# Minibinder substitutions against an Idiomarina Rhs protein

The target is the type IV secretion protein Rhs from Idiomarina, possibly a single domain of it.

Target sequence: MERFEENITKKVIELDVTLKNQLNDFDKSLKSTATQLQTTTEQYSQTAIDAINESFASLNKRQAAYLFKNKQENLANLEQLTSLIQTLRVSNLVELSNELARHQDLTIENEEFVKCLGDCKVTRVEDKYSGQITQIYYENNIKRSSDTYAGDLLKYQMFYSASGKPQRGLELNSAGQPIFEYLYDETGEVESQTEFEYDDAGKQVSKQHTSY

Starting binder sequence: SDDDEEEAEEMFIEILRIIIQLLRPNQTPEERQRIIEQIRDFVRRNIGPNTPPEIRQTLEKIRAQALGGLDDPDTVLTIVELLLKLAILLILS

A model of the two together, with the target as the first chain:
Amino acid sequence: MERFEENITKKVIELDVTLKNQLNDFDKSLKSTATQLQTTTEQYSQTAIDAINESFASLNKRQAAYLFKNKQENLANLEQLTSLIQTLRVSNLVELSNELARHQDLTIENEEFVKCLGDCKVTRVEDKYSGQITQIYYENNIKRSSDTYAGDLLKYQMFYSASGKPQRGLELNSAGQPIFEYLYDETGEVESQTEFEYDDAGKQVSKQHTSY
Amino acid sequence: SDDDEEEAEEMFIEILRIIIQLLRPNQTPEERQRIIEQIRDFVRRNIGPNTPPEIRQTLEKIRAQALGGLDDPDTVLTIVELLLKLAILLILS
């Protein structure tokens, strides 16, 4: 009786140890597979970026002229590059975003009161060669608007949706009047353009709307 | 015409160069601002009364996307896609 109970207890302990080891091995295998998938995706995306850069970096005026004249081959190559960029967008957009934003090292010049409901930040980017200054307004780390100046003249304005995608854009003349207005859909793609013209007195004399 | 083909070839070359610049890693904000000015200038030079409608429409979309800057990777990739579409339109024309 006592030896029979001890034998059952040993088997239960052995089963418990076996199950714990199998669960641990399964967990390690699952983590290794997930890590390998992540690494493979990152390597594929970097390979696609490198192939695009190498393909275009080898181009110069003489070689681009040759490629232009080989229409069927160039069409296939351009369509493949488009597909690679779309693949890159899906698989590596976060990494590209971090690389592009890493050099957005800007000074917040002024935390003056702004009409906003959350944390408000303004960034300023100056191009020393063109003299253009872009100011980007954020609320809770989401872009709300941007203003681009050439000297003292406001040239471009962009307004962003609640999700931070383009919603409405303006190009302005030297009098501060819109010469172009752009409307964007919910995905941030341009939906329409309106072109305005003015006479010497500043009166609007033309308005042309184009839907896409 | 030989002049029309030469103009399309020069435009095609410039498109490819802009794409390469847009896709370079580790760009400074100053470098990105210069690229966006090149894009705006490129669009301005290539929109005219004789510009074919599909090319004009694509150029107008590039101009609209370049309005707010190149700090957003979705914007950069959208401009590259539009530039590739433009290059394809030039080959097919």

All structures and binding effects here are model predictions, and none has been measured in an experiment.

Trial 1. Binder Ala8 to Trp, Arg63 to Val and Asp71 to Tyr together underperform the starting design by a wide margin in silico. No reliable complex emerges. Originally, Ala8 touches target Phe68, Arg63 hydrogen bonds to target Tyr182 and Gln193, and Asp71 forms a salt bridge with target Lys143. Losing these polar partnerships may matter, but the three effects cannot be separated.

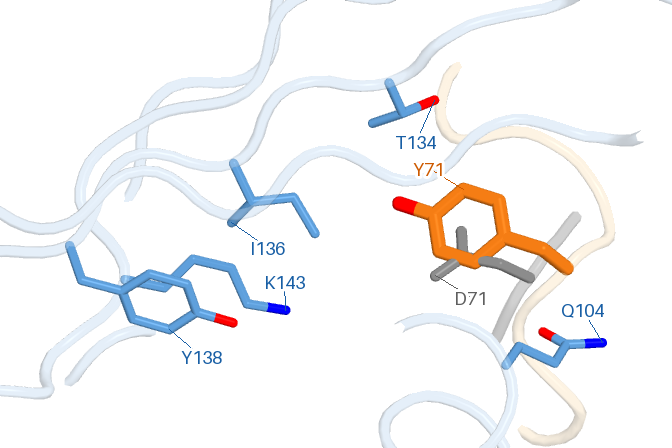
Binder Asp71 to Tyr near target Gln104, Tyr138 and Lys143, with the old side chain gray, the new one orange and target residues blue. Only one of the repeated predictions is pictured each time, with dashes for its possible hydrogen bonds; the text counts only contacts that most of the models share.

Trial 2. Binder Leu67 to Phe, in helix 3, is predicted to be harmful. The ring meets the same target residues as leucine: Tyr156, Met158, Gly169, Leu170 and Tyr182. Binder Gln65 and Gly68 gain hydrogen bonds, but binder Ala64 stops packing against target Tyr184 and binder Ile20 leaves target Phe56. The larger, stiffer side chain may disturb how the helix sits.

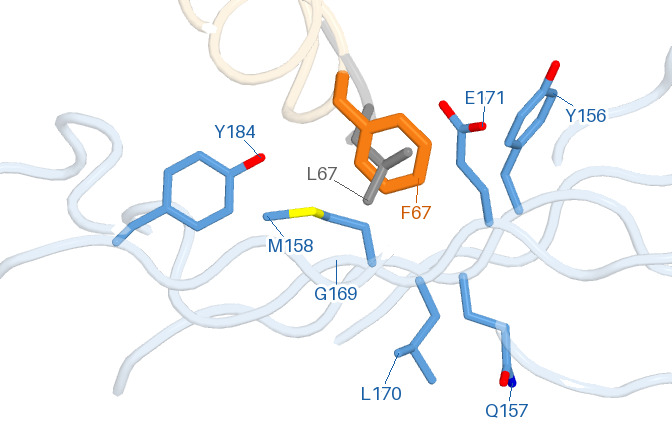
Binder Leu67 to Phe among target Tyr156, Met158, Gly169 and Leu170.

Trial 3. With binder Ala64 to Tyr, Leu67 to Met and Pro73 to Gln, predicted affinity falls sharply. The model cannot place the binder with confidence. In the running best, Ala64 nestles against target Tyr182, Tyr184 and Val190, while Pro73 rests on target Leu93, Leu96 and Ser97. A tyrosine could crowd the space around position 64, although this trial does not isolate it.

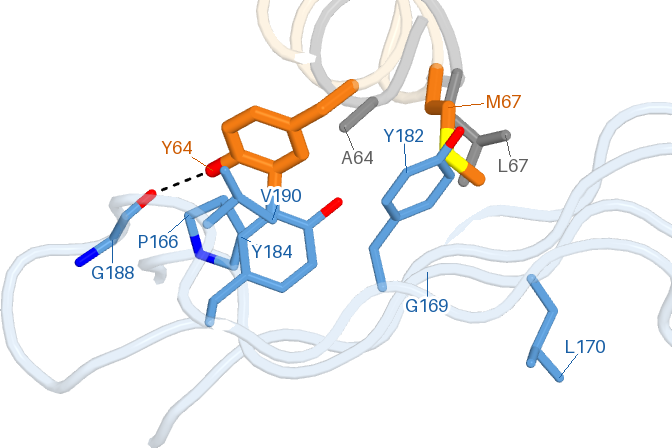
Binder Leu67 to Met and Ala64 to Tyr near target Leu170, Tyr182, Tyr184 and Val190.

Trial 4. Binder Ile20 to Leu, Leu23 to Phe and Gln33 to Arg are together predicted to be harmless, with no clear gain. Position 20 trades target Phe56 for Leu19, and position 23 has no steady partner either way. Arg33 keeps target Asp127, reaches Val125 and hydrogen bonds to Thr134. Losses at binder Ala8 and Ser93 may offset these additions, and the substitutions are not kept.

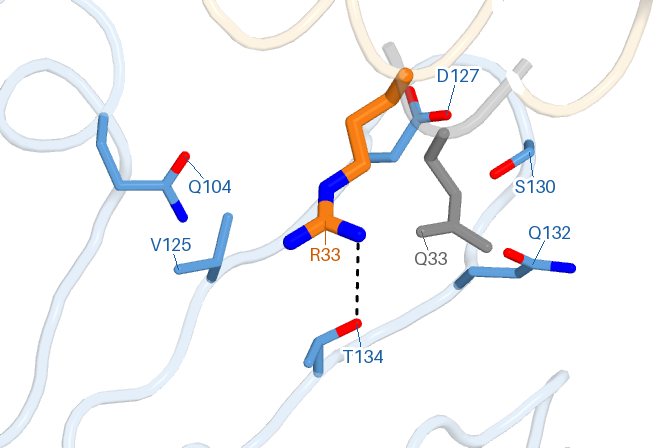
Binder Gln33 to Arg beside target Val125, Asp127 and Thr134.

Trial 5. Binder Ala64 to Leu, on its own, is strongly disfavored by the calculation. No dependable binding arrangement remains. Alanine's methyl group fits against target Tyr182, Tyr184 and Val190 while its backbone hydrogen bonds to Tyr184. The helix probably lies too close to these strands to admit a larger group, even a hydrophobic one, which also fits trial 3.

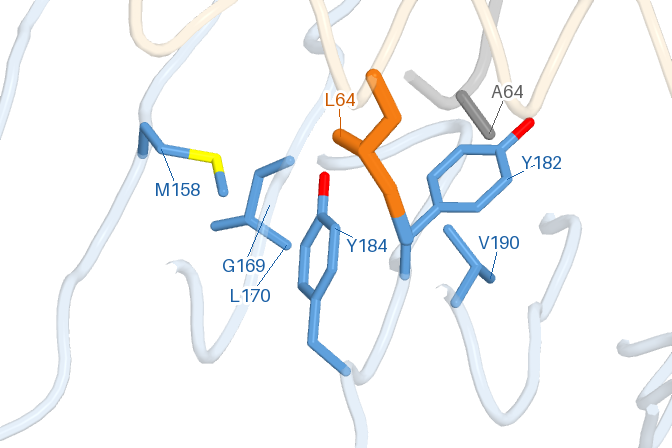
Binder Ala64 to Leu near target Tyr182, Tyr184 and Val190.

Trial 6. Binder Glu5 to Tyr leaves predicted affinity about the same. The glutamate, early in helix 1, only grazes target Phe68 and Lys69, whereas the tyrosine packs against Phe68. Aromatic rings pair well, but this contact may be too peripheral to matter. The running best stands.

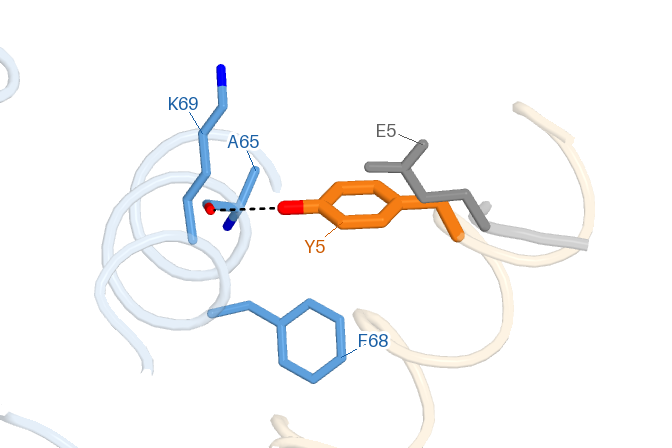
Binder Glu5 to Tyr beside target Ala65, Phe68 and Lys69.

Trial 7. The calculation is indifferent to binder Arg32 to Lys, in helix 2. Arginine hydrogen bonds to the backbone of target Leu100, while lysine keeps the charge but finds no lasting partner. Elsewhere, binder Glu37 gains a hydrogen bond to target Gln132, and binder Glu81 meets target Gln86. The lost bond seems dispensable or compensated, and the substitution is not adopted.

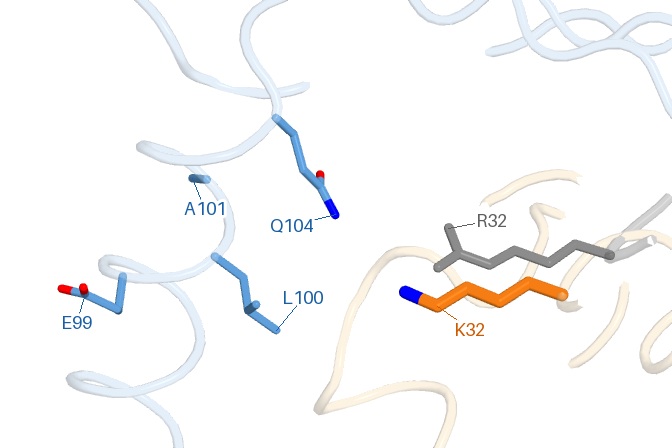
Binder Arg32 to Lys near target Glu99, Leu100 and Gln104.

Trial 8. Binder Arg32 to Ala performs on a par with the running best in silico. The bond to target Leu100 disappears again, while binder Glu37 and Glu60 gain hydrogen bonds to target Gln132 and Gln193, respectively. Alongside trial 7, this suggests that position 32 needs neither length nor charge. Arg32 stays.

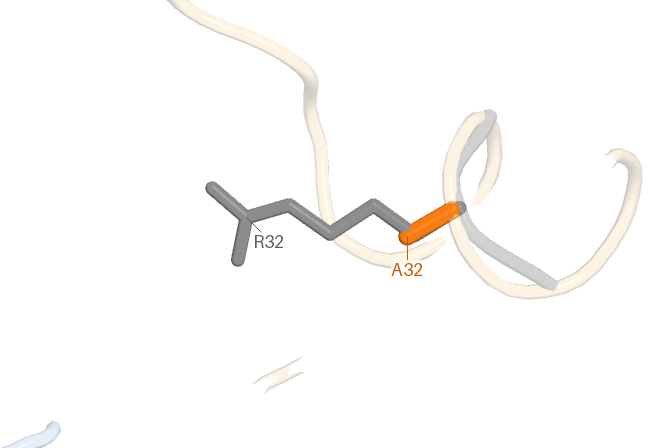
Binder Arg32 to Ala, with the old binder overlaid on the new pose and no target residue near enough to draw.

Trial 9. Binder Ile20 to Arg, Arg32 to Trp and Ala64 to Ile are predicted to be very harmful as a set. The resulting complex is too uncertain to read contacts from. Crowding at position 64 is a likely contributor, given trial 5. The charge replacing Ile20, which packed against target Phe56, and the bulk at position 32 could also contribute.

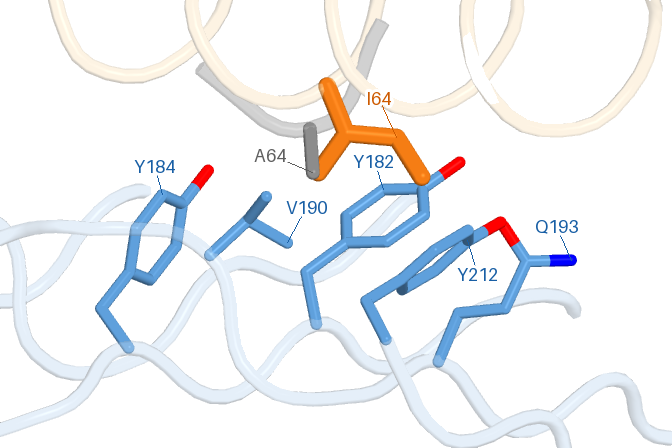
Binder Ala64 to Ile near target Tyr182, Tyr184 and Val190.

Trial 10. Predicted affinity falls with binder Ala8 to Lys, Glu9 to Asp and Glu60 to Gln. The binder shifts, and positions 8 and 9 lose their hold on the target's helical patch, where both touched Phe68. Gln60 preserves the glutamate's contacts with target Gln193 and Tyr212. Binder Asp74 gains a salt bridge to target Lys165, but binder Arg63 loses its hydrogen bond to Gln193. No single substitution can be blamed.

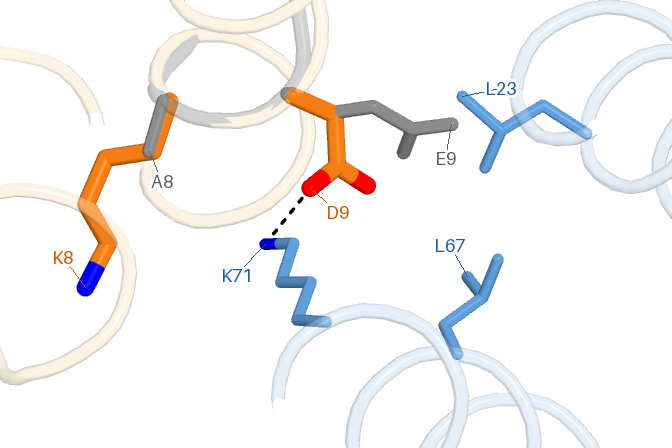
Binder Glu9 to Asp and Ala8 to Lys near target Leu23, Leu67 and Lys71, with the old binder overlaid on the new pose.

Trial 11. The combination of binder Phe12 to Trp, Glu37 to Ser and Leu67 to Phe underperforms in silico. Trp12 keeps target Phe68 but exchanges target Leu78 for Ala64 and Leu67. Ser37 replaces a like-charge encounter with target Asp127 with a hydrogen bond. As in trial 2, Phe67 retains leucine's partners while binder Ala64 stops packing against target Tyr184, so the phenylalanine may account for the decline.

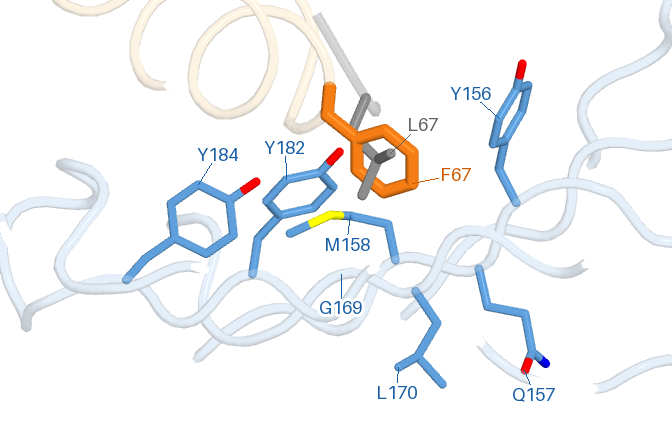
Binder Leu67 to Phe near target Tyr156, Met158, Tyr182 and Tyr184.

Trial 12. Binder Arg17 to Ile, in helix 1, is predicted to be neutral. It removes a positive charge close to target Lys61 and adds hydrophobic packing against target Phe56. However, binder Ala8 and Ile91 lose target Phe68, and binder Ser93 loses its backbone bond to target Lys71. The changes may cancel, and the running best is retained.

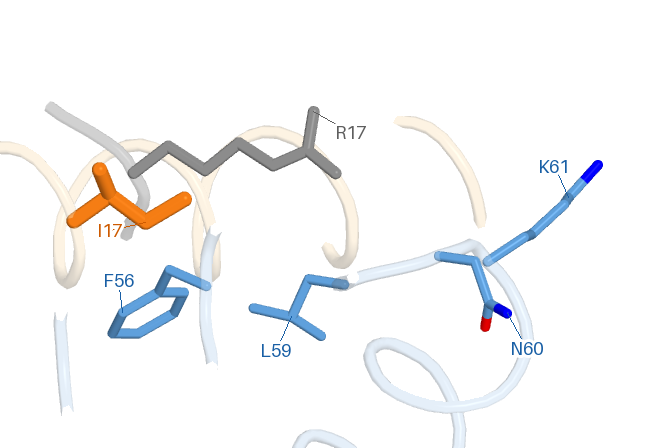
Binder Arg17 to Ile beside target Phe56, Leu59 and Lys61.

Trial 13. With binder Asn26 to Arg, predicted affinity hardly moves. The asparagine, in the loop after helix 1, hydrogen bonds to target Arg102 and touches His103, whereas arginine makes no stable contact. These loop interactions appear to contribute little. Asn26 remains in place.

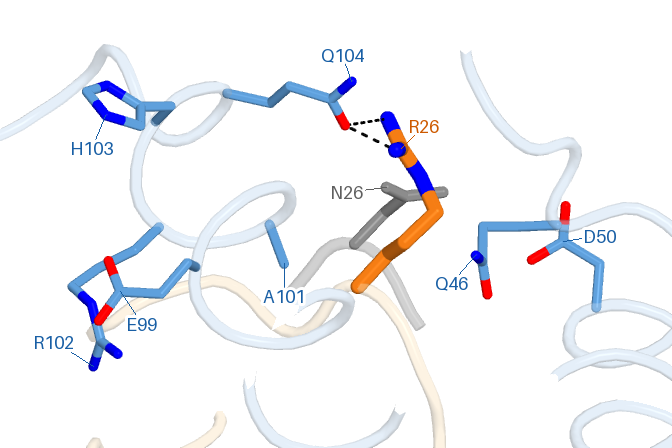
Binder Asn26 to Arg near target Glu99, Arg102 and His103.

Trial 14. Binder Arg63 to Glu causes a steep drop in predicted affinity. The model no longer settles on a credible complex. Arginine lies against target Phe180 and hydrogen bonds to Tyr182 and Gln193. Glutamate, like the valine of trial 1, lacks both its reach and its hydrogen bond donors, which probably explains the loss. Nearby target Glu171 may also repel the new negative charge.

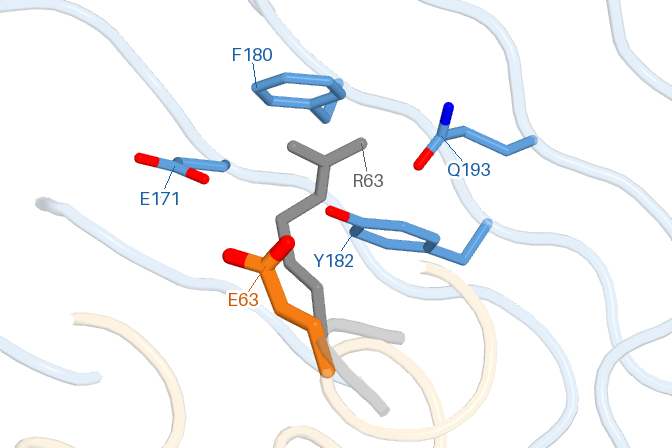
Binder Arg63 to Glu among target Glu171, Phe180, Tyr182 and Gln193.

Trial 15. The calculation disfavors binder Ile19 to Phe, Arg34 to His and Gln65 to Asp. Phe19 makes a new contact with target Leu81, and His34 keeps target Tyr129 while adding a hydrogen bond to Asp127. The shorter Asp65 gives up glutamine's bond to the backbone of target Gly188 and only brushes Tyr184. That loss may outweigh the gains, though binder Arg44 also comes close to the like charge of target Lys155.

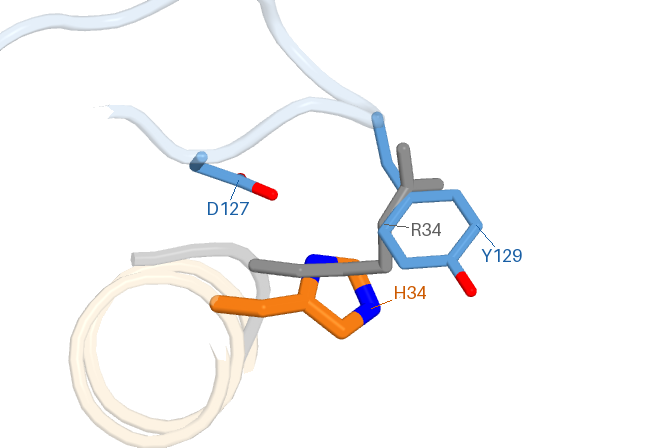
Binder Arg34 to His beside target Asp127 and Tyr129.

Trial 16. Binder Pro73 to Leu, at the start of helix 4, outperforms the running best in silico. The proline's packing against target Leu93, Leu96 and Ser97 gives way to a hydrogen bond from the binder backbone to target Asn98. Unlike proline, leucine has a backbone NH and more conformational freedom, which may permit this bond. Nearby, binder Asp71 gains packing against target Ile136 and Lys143, although binder Ala8 and Ile20 lose contacts. Leu73 is carried forward.

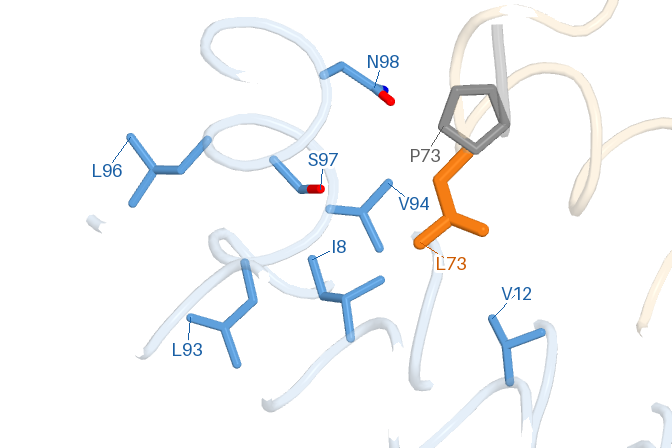
Binder Pro73 to Leu near target Leu93, Val94, Ser97 and Asn98.

Trial 17. Adding binder Glu30 to Gly, Thr78 to Ile and Ile88 to Lys is predicted to be helpful. Lys88, in helix 4, keeps isoleucine's packing against target Leu75 and Leu78, and adds a salt bridge to Glu79 and a hydrogen bond to Thr82. Its hydrocarbon stem and charged tip suit this mixed surface. Ile78 packs against target Arg89, where threonine made a hydrogen bond. Gly30 makes only glancing contact but removes an acid near target Glu126. The binder also shifts, with its Gln65 gaining a bond to the backbone of target Val190. Credit cannot be divided, and all three substitutions join the running best.

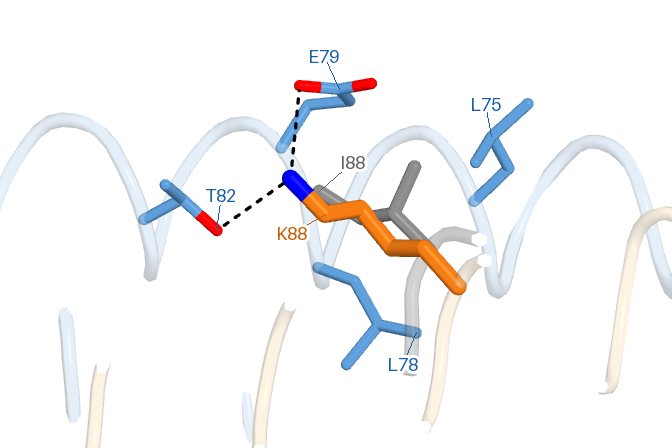
Binder Ile88 to Lys among target Leu75, Leu78, Glu79 and Thr82.

Trial 18. Binder Gln57 to Arg is neither favored nor disfavored by the calculation. Both side chains pack against target Tyr212, and arginine adds a hydrogen bond to the backbone of target Ser211. A bond at the target's chain end may be too exposed to count for much. Gln57 is kept.

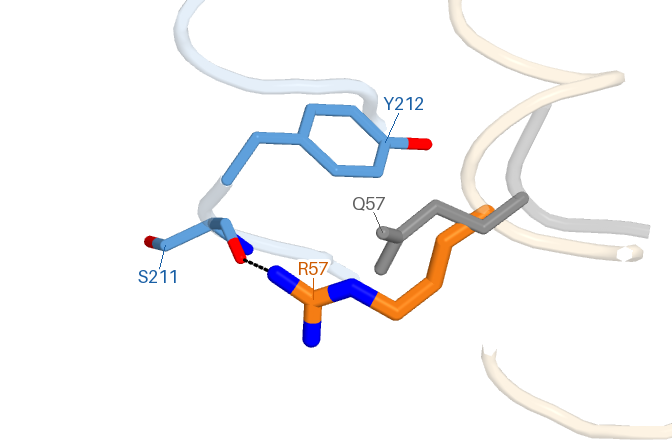
Binder Gln57 to Arg beside target Ser211 and Tyr212.

The best design overall comes from trial 17 and carries Glu30 to Gly, Pro73 to Leu, Thr78 to Ile and Ile88 to Lys. It far outperforms the starting design in silico, and its interface is modelled with confidence.

Final binder sequence: SDDDEEEAEEMFIEILRIIIQLLRPNQTPGERQRIIEQIRDFVRRNIGPNTPPEIRQTLEKIRAQALGGLDDLDTVLIIVELLLKLAKLLILS

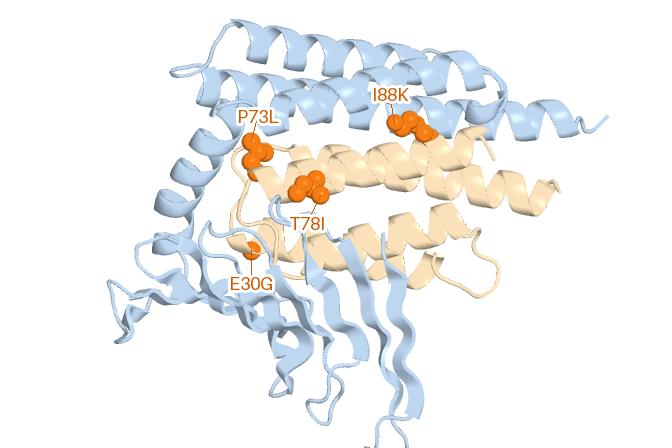
The final complex, with the target pale blue, the binder pale orange and side chains that differ from the start as orange spheres.

Against this target, the predictions favor a close fit between binder helix 3 and the target's strands. Position 63 calls for arginine, reaching target Tyr182 and Gln193. Position 64 calls for a small residue such as alanine, and position 67 suits leucine better than phenylalanine. Binder Gln65, which bonds to the target backbone at Gly188 and Val190, looks worth preserving, on weaker evidence.

Along binder helix 4, the predictions favor leucine over proline at position 73, beside target Val94, Ser97 and Asn98. Hydrophobic binder residues at 77, 80, 84 and 91 cover the target's helical surface, and binder Glu81 pairs with target Arg89. Lysine at 88 complements target Glu79, although it is supported only together with Gly30 and Ile78. Binder helix 1 ends up presenting hydrophobic side chains to target Leu15, Leu19, Phe26 and Phe56.

The substitutions tried singly at binder positions 5, 17, 26, 32 and 57 make little predicted difference, even when they add a contact. The clearest things to avoid are bulk at 64, an acid in place of Arg63 and phenylalanine at 67.